# An antibody Fv against a Chryseobacterium T9SS type A sorting domain-containing protein

Target sequence: MPPGEANQEKATFNVFPNPVAKGNTLYFNRAQGYELYDMSGKLTKKEKNALTIPTSELSSGIYVMKTTDGYTKRIIVK

Starting Fv: VH: EVQLVESGGGLVQPGGSLRLSCAASGFTSSDYWDHWVRQAPGKGLEWVAAIFSDGSLIYYADSVKGRFTISADTSKNTAYLQMNSLRAEDTAVYYCSRIILGEASVVWGQGTLVTVSS VL: DIQMTQSPSSLSASVGDRVTITCRASQDIDNNLAWYQQKPGKAPKLLIYSADSLQSGVPSRFSGSRSGTDFTLTISSLQPEDFATYYCQQTYSESFTFGQGTKVEIK

The predicted pose of the binder on its target:
């Protein structure tokens, strides 16, 4: 199948480990831009393109991650 | 001007059902949480349920799990709380509130009264 | 569920007093705590988020602090419009539990 004739489907985006222990690193299965919001709605981290999120400067708790592809992921930092 | 308006409260017998609505107007963001919070007469606030704007994340208080369902209809800019198997202890003013991502701001409605009594 | 215990349940104070309200979490919740003000017949109003961040439009006489699992709301100089009931809320877990409230009354 020539690449120009196939539908391109976005791979499912995953982030792991989730939950993550505070101080450890979250890993993406592919590069993404993202915004990370805490449950009060405060933007806590933003990157235009990344493979990881370090968590040492994040408070423990629940976050919503929005990616540039339009994925929404719940992130738990313990 | 942003606004949330609750409706659907009223008097219902134990074991009955009600559906509350939270109609939103004036909002421009597509990324937000909608919450239901209730307050029994003369008592404090009790969180009930939350839904993220795209419907992908939903949470309930233990006191209502299995009886209440939160949902949203984005075409009507409205969130809902379906309340089944109502009990006297569900009697409260029910508020909806919206947390807008990026703004760290919360908007509240004025509440709708639900009375569960024989 | 995480339990949030407020103290005192009520207090009487005069205009100009420094008022301190405490909220204790039943487990470590880091800084995931909000403070709300509510007047009779009105919806709650957010004062403080993330334990110590002042919400836009809230007077600077309000402040929040944390020591371990103990959280404090301070009103540095009480004003007539501050007589209300105050609630803490944890935002650490998916249960979003409120404290029982602290009523601040005029002396």
């Amino acid at each position: 199948m020539p690449p120009g004739e196939a539908n391109q489907e976005k791979a499912t985006f995953n982030v792991f480990p989730n939950p993550v222990a505070k101080g450890n690193t979250l890993y993406f299965n592919r590069a993404q831009g993202y915004e990370l919001y805490d449950m009060s709605g405060k933007l806590t981290k933003k990157e235009k393109n990344a493979l990881t999120i370090p968590t040492s400067e994040l408070s423990s708790g629940i976050y919503v991650m929005k990616t540039t592809d339009g994925y929404t992921k719940r992130i738990i930092v313990k | 001007e942003v606004q949330l308006v609750e409706s659907g409260g009223g008097l219902v017998q134990p074991g009955g059902s009600l559906r509350l609505s939270c109609a939103a107007s004036g909002f421009t963001s597509s990324d937000y949480w909608d919450h239901w919070v209730r307050q029994a007469p003369g008592k404090g606030l009790e969180w009930v349920a939350a839904i993220f704007s795209d419907g992908s994340l939903i949470y309930y208080a233990d006191s209502v799990k299995g009886r209440f369902t939160i949902s949203a209809d984005t075409s009507k800019n409205t969130a809902y709380l379906q309340m089944n198997s109502l009990r006297a202890e569900d009697t409260a003013v029910y508020y909806c509130s919206r947390i807008i991502l990026g703004e760290a701001s919360v908007v509240w409605g004025q509440g709708t009264l639900v009375t569960v009594s024989s | 569920d995480i339990q949030m215990t407020q103290s005192p349940s009520s207090l009487s104070a005069s205009v100009g007093d420094r008022v301190t309200i405490t909220c204790r979490a039943s487990q470590d919740i880091d800084n995931n705590l909000a403070w709300y003000q509510q007047k009779p017949g009105k919806a709650p109003k957010l004062l403080i988020y993330s334990a110590d961040s002042l919400q836009s439009g809230v007077p600077s006489r309000f402040s929040g602090s944390r020591s371990g699992t103990d959280f404090t709301l301070t009103i540095s100089s009480l004003q007539p419009e501050d007589f209300a009931t105050y609630y803490c809320q944890q935002t650490y877990s998916e249960s979003f539990t409120f404290g029982q409230g602290t009523k601040v009354e005029i002396k």

## The site

The site combines strand residues, including Tyr37, Ile62, Val64, Lys66, Thr72 and Arg74, with loops carrying Lys22, Asp38 to Lys42, Ser59 and Ser60. The heavy chain (HC) covers Met39, Val64 and their neighbours, while the light chain (LC) lies along Ser59 to Ile62. Residues marked HC or LC are the antibody's, unmarked ones are the target's, and numbering is sequential along each chain.

Structures and outcomes alike are computed rather than measured, with each effect inferred by comparing modelled interfaces. Each variant is built on, and judged against, the best design so far.

## The light chain beside Ser60

LC Asn32Ser/LC Tyr92Asn has a strongly negative predicted effect. LC Asn32 hydrogen-bonds to the Ser60 backbone, and LC Tyr92 rests against Ser60 and Gly61. Shortening both may leave this loop unsupported, but the variant has no reliable placement to inspect.

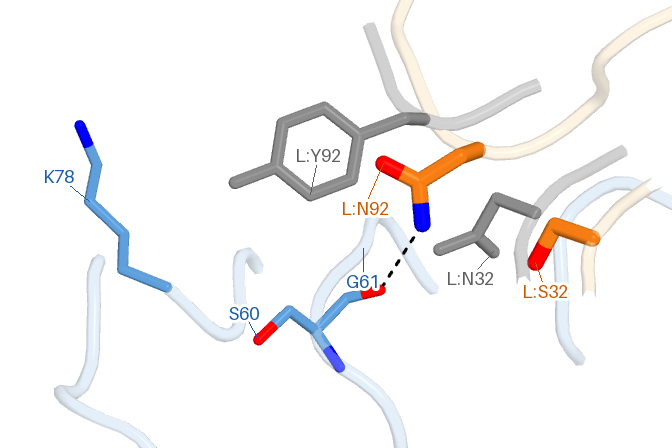
LC Tyr92Asn/LC Asn32Ser near Ser60, Gly61 and Lys78, with old side chains gray, new ones orange and target residues blue. Here and below, any dashes link polar atoms that lie close in one sampled model; some don't hold up in repeat predictions, and the text doesn't count them.

With LC Ile29His/LC Thr91Ile, the modelled interaction gets much weaker. The original residues only graze Ser60 and Met39, respectively, and the new complex is uncertain. So little direct contact is at stake that I suspect disturbed loop packing.

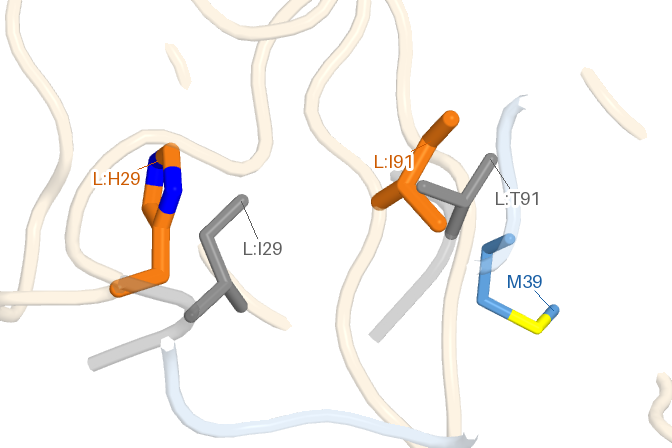
LC Thr91Ile/LC Ile29His, shown with Met39.

For LC Asn31Asp/LC Ser93Thr, the predicted effect is positive, and both changes carry forward. LC Asp31 keeps the hydrogen bond to Ser59, and LC Thr93 brushes Ile62 as the serine did. Elsewhere, HC Tyr59 settles against Arg74 and LC Tyr49 leaves Lys42. Extra negative charge may suit this lysine-rich target, though the contacts offer no clear explanation.

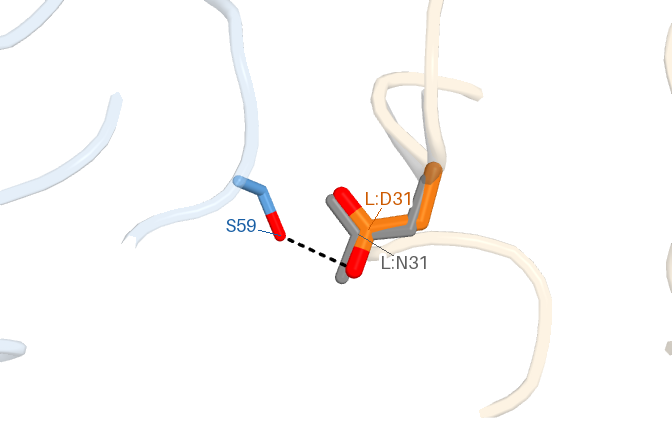
LC Asn31Asp, shown with Ser59.

## The heavy-chain loops and CDR-L1

HC Leu101Met/LC Asn32Leu makes the modelled interaction far weaker. The methionine keeps the leucine's contact with Tyr37 and also reaches Gly41. LC Leu32, however, trades the Ser60 hydrogen bond for contact with Asp38, and LC Tyr49 comes away from Ser40. Putting a hydrocarbon beside a carboxylate at the expense of a hydrogen bond is a plausible cost.

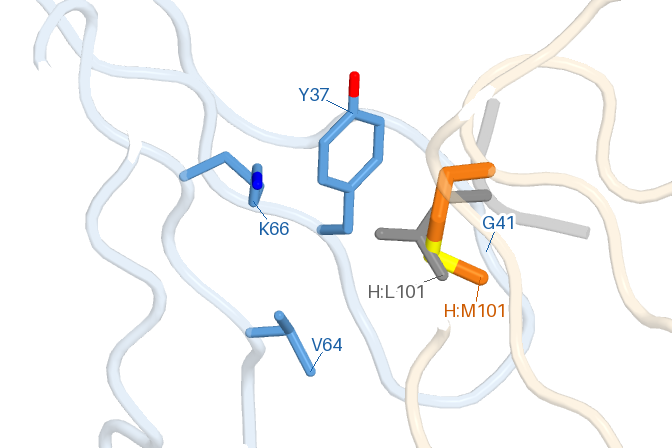
HC Leu101Met, shown with Tyr37, Gly41, Val64 and Lys66.

The predicted effect of HC Phe52Trp/LC Asn32Gly is large and negative, with no dependable docking. HC Phe52 lies against Val64, Lys66 and Thr72, where an indole may be too bulky. Glycine also removes the amide that bonds to Ser60, a loss shared by the serine and leucine variants at LC position 32.

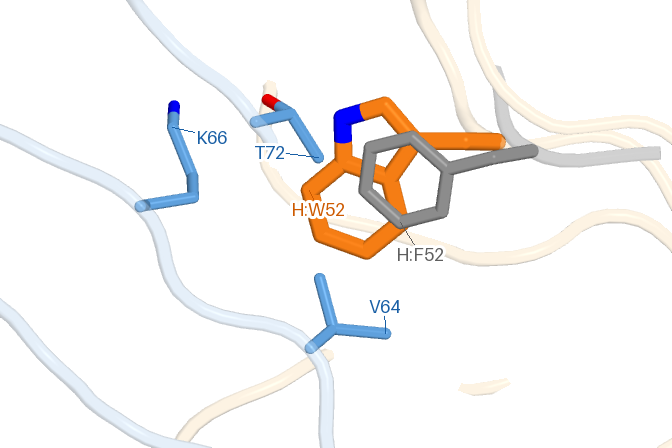
HC Phe52Trp, shown with Val64, Lys66 and Thr72.

HC Asp31Tyr/HC Ala104Tyr weakens the modelled interaction greatly. The first change removes the salt bridge to Lys66, and the second puts a large ring where alanine skims Ser40, Gly41 and Lys42. Lost charge pairing or crowding could be responsible, but the structure is too uncertain to tell.

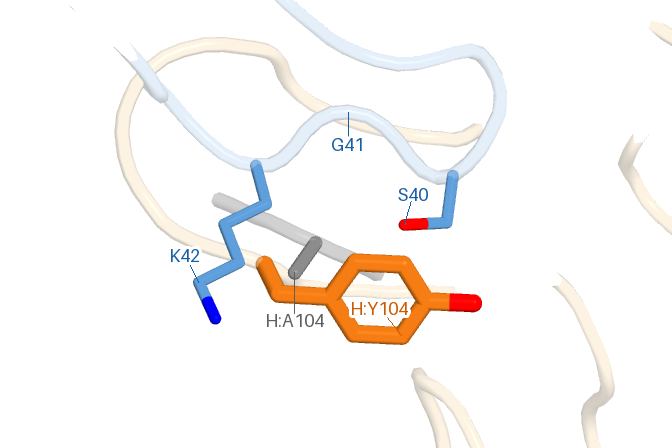
HC Ala104Tyr, shown with Ser40, Gly41 and Lys42.

With HC Asp54Arg/LC Asp30Ala, the predicted effect is sharply negative, and no trustworthy complex emerges. HC Asp54 hydrogen-bonds to Thr72. LC Asp30 pairs with Lys22, lies against Ser59 and Ser60, and bonds to the Ser60 backbone. Removing both carboxylates while adding an arginine probably suits this basic surface poorly.

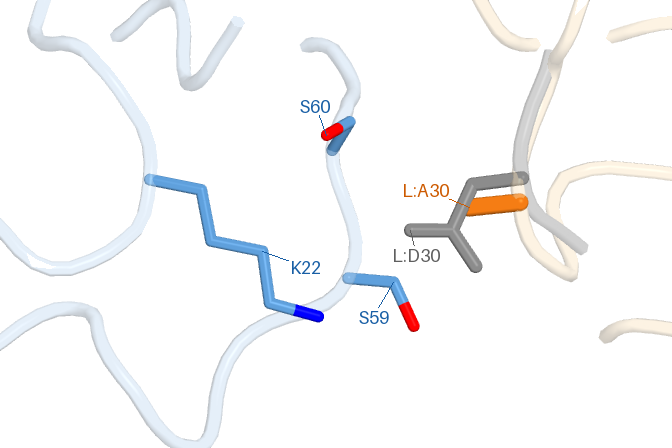
LC Asp30Ala, shown with Lys22, Ser59 and Ser60.

## Around Arg74 and the Gly41 loop

With HC Leu57Phe/LC Tyr92Gly, the modelled interaction gets much stronger, and this becomes the best design so far. Where the leucine met only Arg74, the phenylalanine spans Thr72, Lys73 and Arg74. LC Gly92 gives up the tyrosine's packing and just grazes Gly61 and Ile62.

The neighbours adjust too. HC Tyr59 switches from packing against Arg74 to hydrogen-bonding with it, HC Leu101 reaches Val64, and HC Asp31 nestles against Lys66. HC Phe52 loses Lys66, and HC Asp54 its bond to Thr72. A flat ring should suit the long side chains on this strand, and glycine may let the Fv reseat, but their contributions cannot be separated.

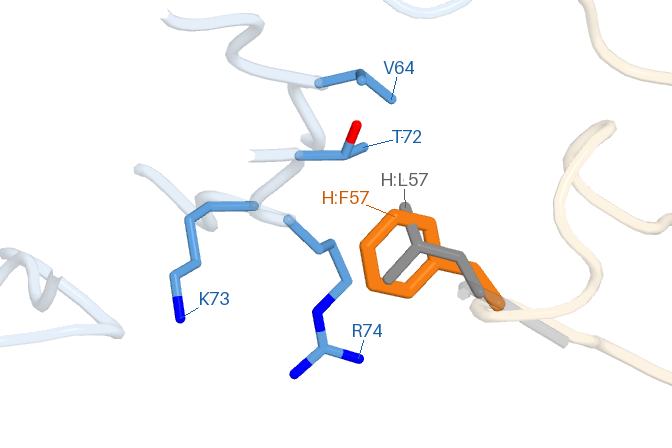
HC Leu57Phe, shown with Val64, Thr72, Lys73 and Arg74.

HC Ile99Phe/LC Gly92Ser has a large negative predicted effect and leaves the binding mode unresolved. HC Ile99 sits against Ser40, where a rigid ring may not fit. Serine also puts a side chain back beside Gly61 and Ile62.

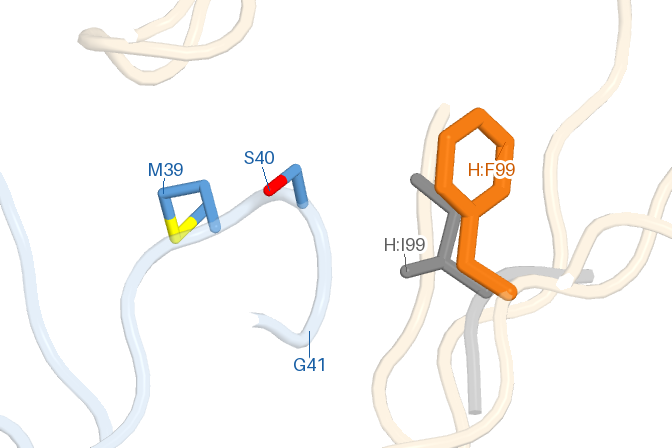
HC Ile99Phe, shown with Met39, Ser40 and Gly41.

The modelled interaction becomes far weaker with HC Tyr59His/HC Glu103Gly. Histidine keeps the hydrogen bond to Arg74 and adds packing there, while HC position 103 stays in marginal contact with Gly41. The losses lie elsewhere: the salt bridge from LC Glu94 to Arg74 and the hydrogen bond from LC Ser50 to Lys42. Preserving a local bond may count for little if the surrounding network loosens.

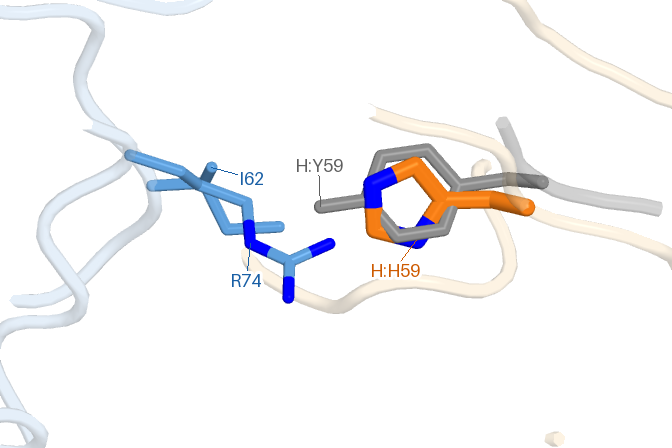
HC Tyr59His, shown with Ile62 and Arg74.

For HC Trp33Tyr/HC Tyr59Phe, the predicted effect is heavily negative. HC Tyr33 still meets Met39 and Val64, though with a smaller ring. HC Phe59, lacking the hydroxyl, leans on Arg74 without hydrogen-bonding. HC Asp54 regains Thr72 and HC Phe57 reaches Val64, but LC Ser50 loses Lys42. Reduced hydrophobic coverage and the lost bonds may outweigh the gains.

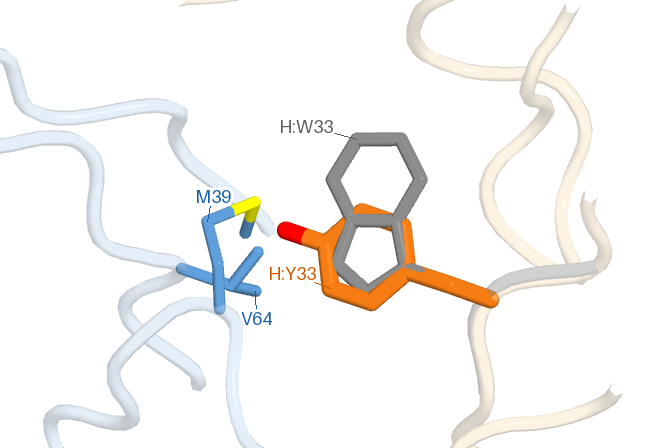
HC Trp33Tyr, shown with Met39 and Val64.

HC Gly102Asn/LC Ile29Leu leaves the modelled interaction much weaker. The asparagine retains the main-chain hydrogen bond to Gly41 and adds contact with Tyr37, while LC Leu29 still grazes Ser60. Only the bond from LC Ser50 to Lys42 disappears, which hardly explains so large a drop. The loop may need glycine's conformational freedom.

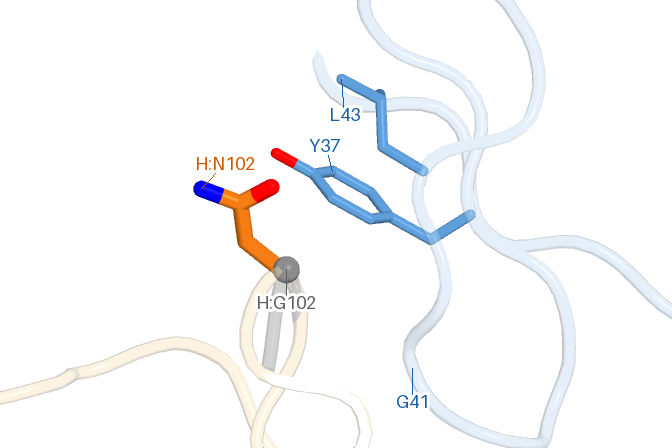
HC Gly102Asn, shown with Tyr37, Gly41 and Leu43.

## Around Val64 and Ile62

HC Trp33Phe/HC Phe57Leu has a strongly negative predicted effect. HC Phe33 keeps Met39 and Val64, but HC Leu57 meets Val64 and Thr72 while leaving Lys73 and Arg74. HC Phe52 recovers Lys66 and HC Asp54 recovers Thr72. Meanwhile HC Tyr59 loses its Arg74 bond, HC Ile99 leaves Ser40, and HC Leu101 leaves Val64. This partly undoes the earlier rearrangement, consistent with a role for HC Phe57, although shrinking the tryptophan could matter as much.

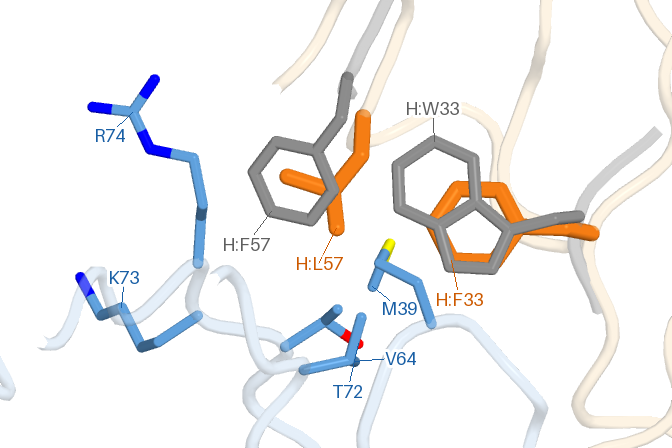
HC Phe57Leu/HC Trp33Phe, shown with Met39, Val64, Thr72, Lys73 and Arg74.

With HC Leu101Trp/LC Asp30Glu, the modelled interaction weakens sharply, and the Fv's position is uncertain. Tryptophan may overfill the leucine's place against Tyr37 and Val64. Glutamate keeps the charge, but its extra methylene could spoil the aspartate's fit to Lys22 and Ser60.

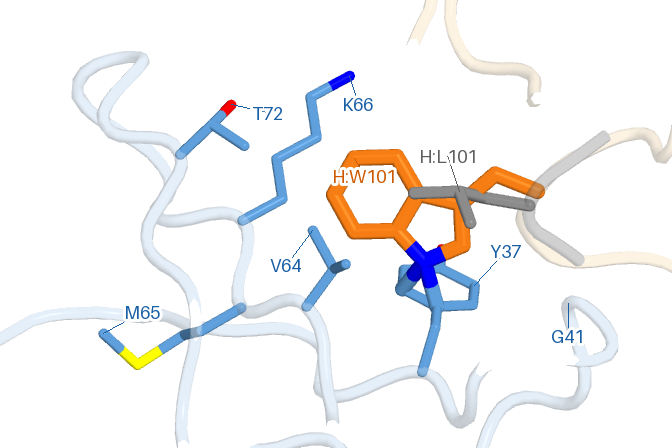
HC Leu101Trp, shown with Tyr37, Gly41, Val64, Met65, Lys66 and Thr72.

The predicted effect of HC Tyr59Val/HC Leu101Lys is markedly negative. Valine scarcely reaches Arg74 and cannot replace the hydroxyl's bond. Lysine keeps Tyr37 and forms a salt bridge with Glu35, but abandons Val64. HC Trp33 gains Tyr37 and Gly41, and HC Phe52 gains Lys66, while HC Asp31 loses its packing there and HC Phe57 leaves Thr72 and Lys73. The new ion pair apparently cannot offset the disturbed fit.

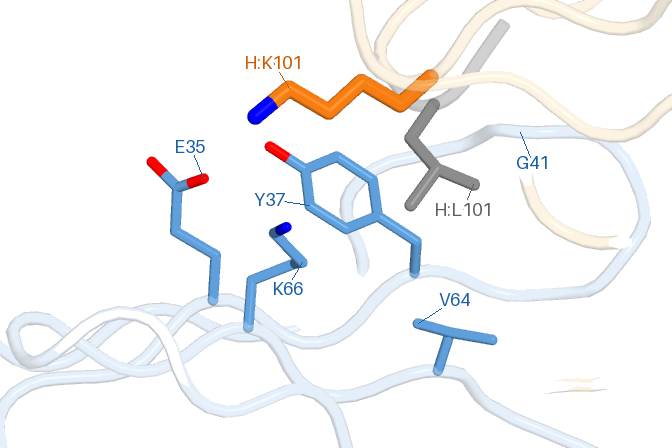
HC Leu101Lys, shown with Glu35, Tyr37, Gly41, Val64 and Lys66.

LC Gly92Ser/LC Thr93Ser makes the modelled interaction much weaker. Both positions keep their light contacts with Ile62, and LC Ser92 now brushes Ser60 as well as Gly61. Yet LC Asp30 loses its packing against Ser60, and LC Glu94 its salt bridge to Arg74. These positions may matter mainly by shaping CDR-L3 and placing the glutamate.

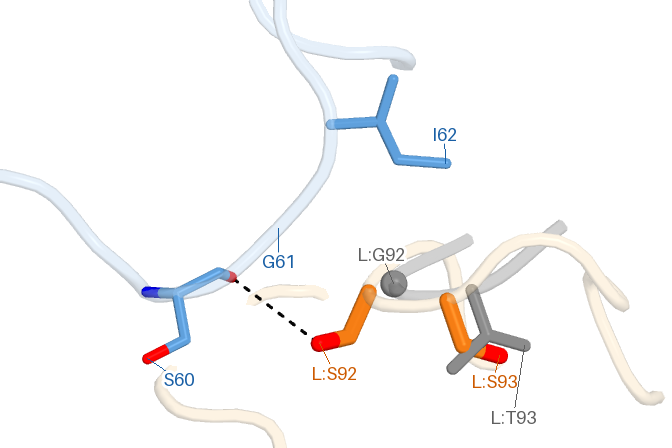
LC Gly92Ser/LC Thr93Ser, shown with Ser60, Gly61 and Ile62.

For HC Trp33Phe/HC Leu101Tyr, the predicted effect is large and negative, and the complex cannot be placed with confidence. Both original residues meet Val64, with the tryptophan also covering Met39 and the leucine Tyr37. Shrinking one while enlarging the other probably spoils their shared fit.

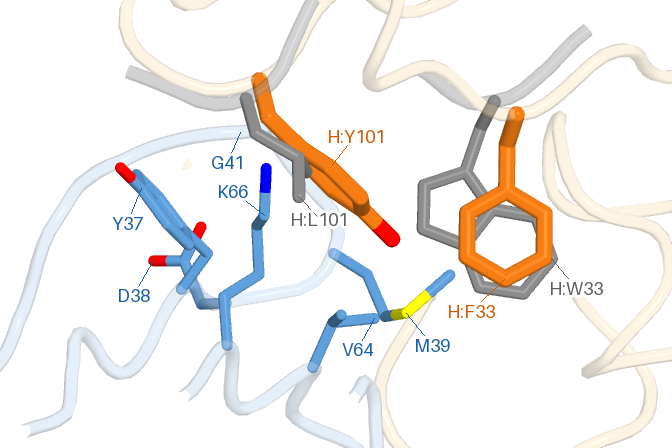
HC Leu101Tyr/HC Trp33Phe, shown with Tyr37, Asp38, Met39, Gly41, Val64 and Lys66.

## The whole interface

The best design overall carries HC Leu57Phe/LC Asn31Asp/LC Tyr92Gly/LC Ser93Thr. Its interface is confidently modelled, and its predicted interaction is much stronger than that of the starting Fv.

Final Fv: VH: EVQLVESGGGLVQPGGSLRLSCAASGFTSSDYWDHWVRQAPGKGLEWVAAIFSDGSFIYYADSVKGRFTISADTSKNTAYLQMNSLRAEDTAVYYCSRIILGEASVVWGQGTLVTVSS VL: DIQMTQSPSSLSASVGDRVTITCRASQDIDDNLAWYQQKPGKAPKLLIYSADSLQSGVPSRFSGSRSGTDFTLTISSLQPEDFATYYCQQTGTESFTFGQGTKVEIK

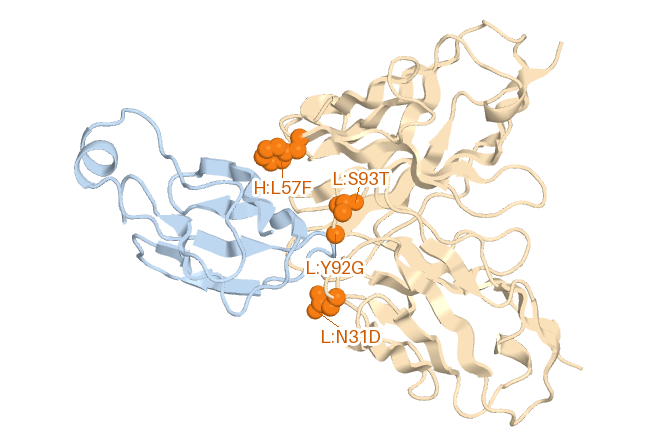
The final complex, with the target pale blue, the Fv pale orange and side chains that differ from the start as orange spheres.

## What this target wants

The predictions favor a closely fitted hydrophobic centre: HC Trp33 and LC Phe96 on Met39, with HC Trp33, HC Phe52 and HC Leu101 around Val64. They favor an aromatic ring at HC position 57 along Thr72 to Arg74, and tyrosine at HC position 59 to hydrogen-bond with Arg74.

Around this centre they favor carboxylates facing basic residues: HC Asp31 to Lys66, LC Asp30 to Lys22 and LC Glu94 to Arg74. The Ser59 and Ser60 loop takes short polar partners, LC Asp31 and LC Asn32. Glycine is favored at HC position 102, whose backbone bonds to Gly41, and at LC position 92, beside LC Thr93.

The predictions argue against larger rings at HC positions 52, 99, 101 and 104, smaller ones at HC position 33, and removing carboxylates or the LC Asn32 amide. Since every variant combines two changes, these preferences are inferences from pairs, and none is established for a single residue.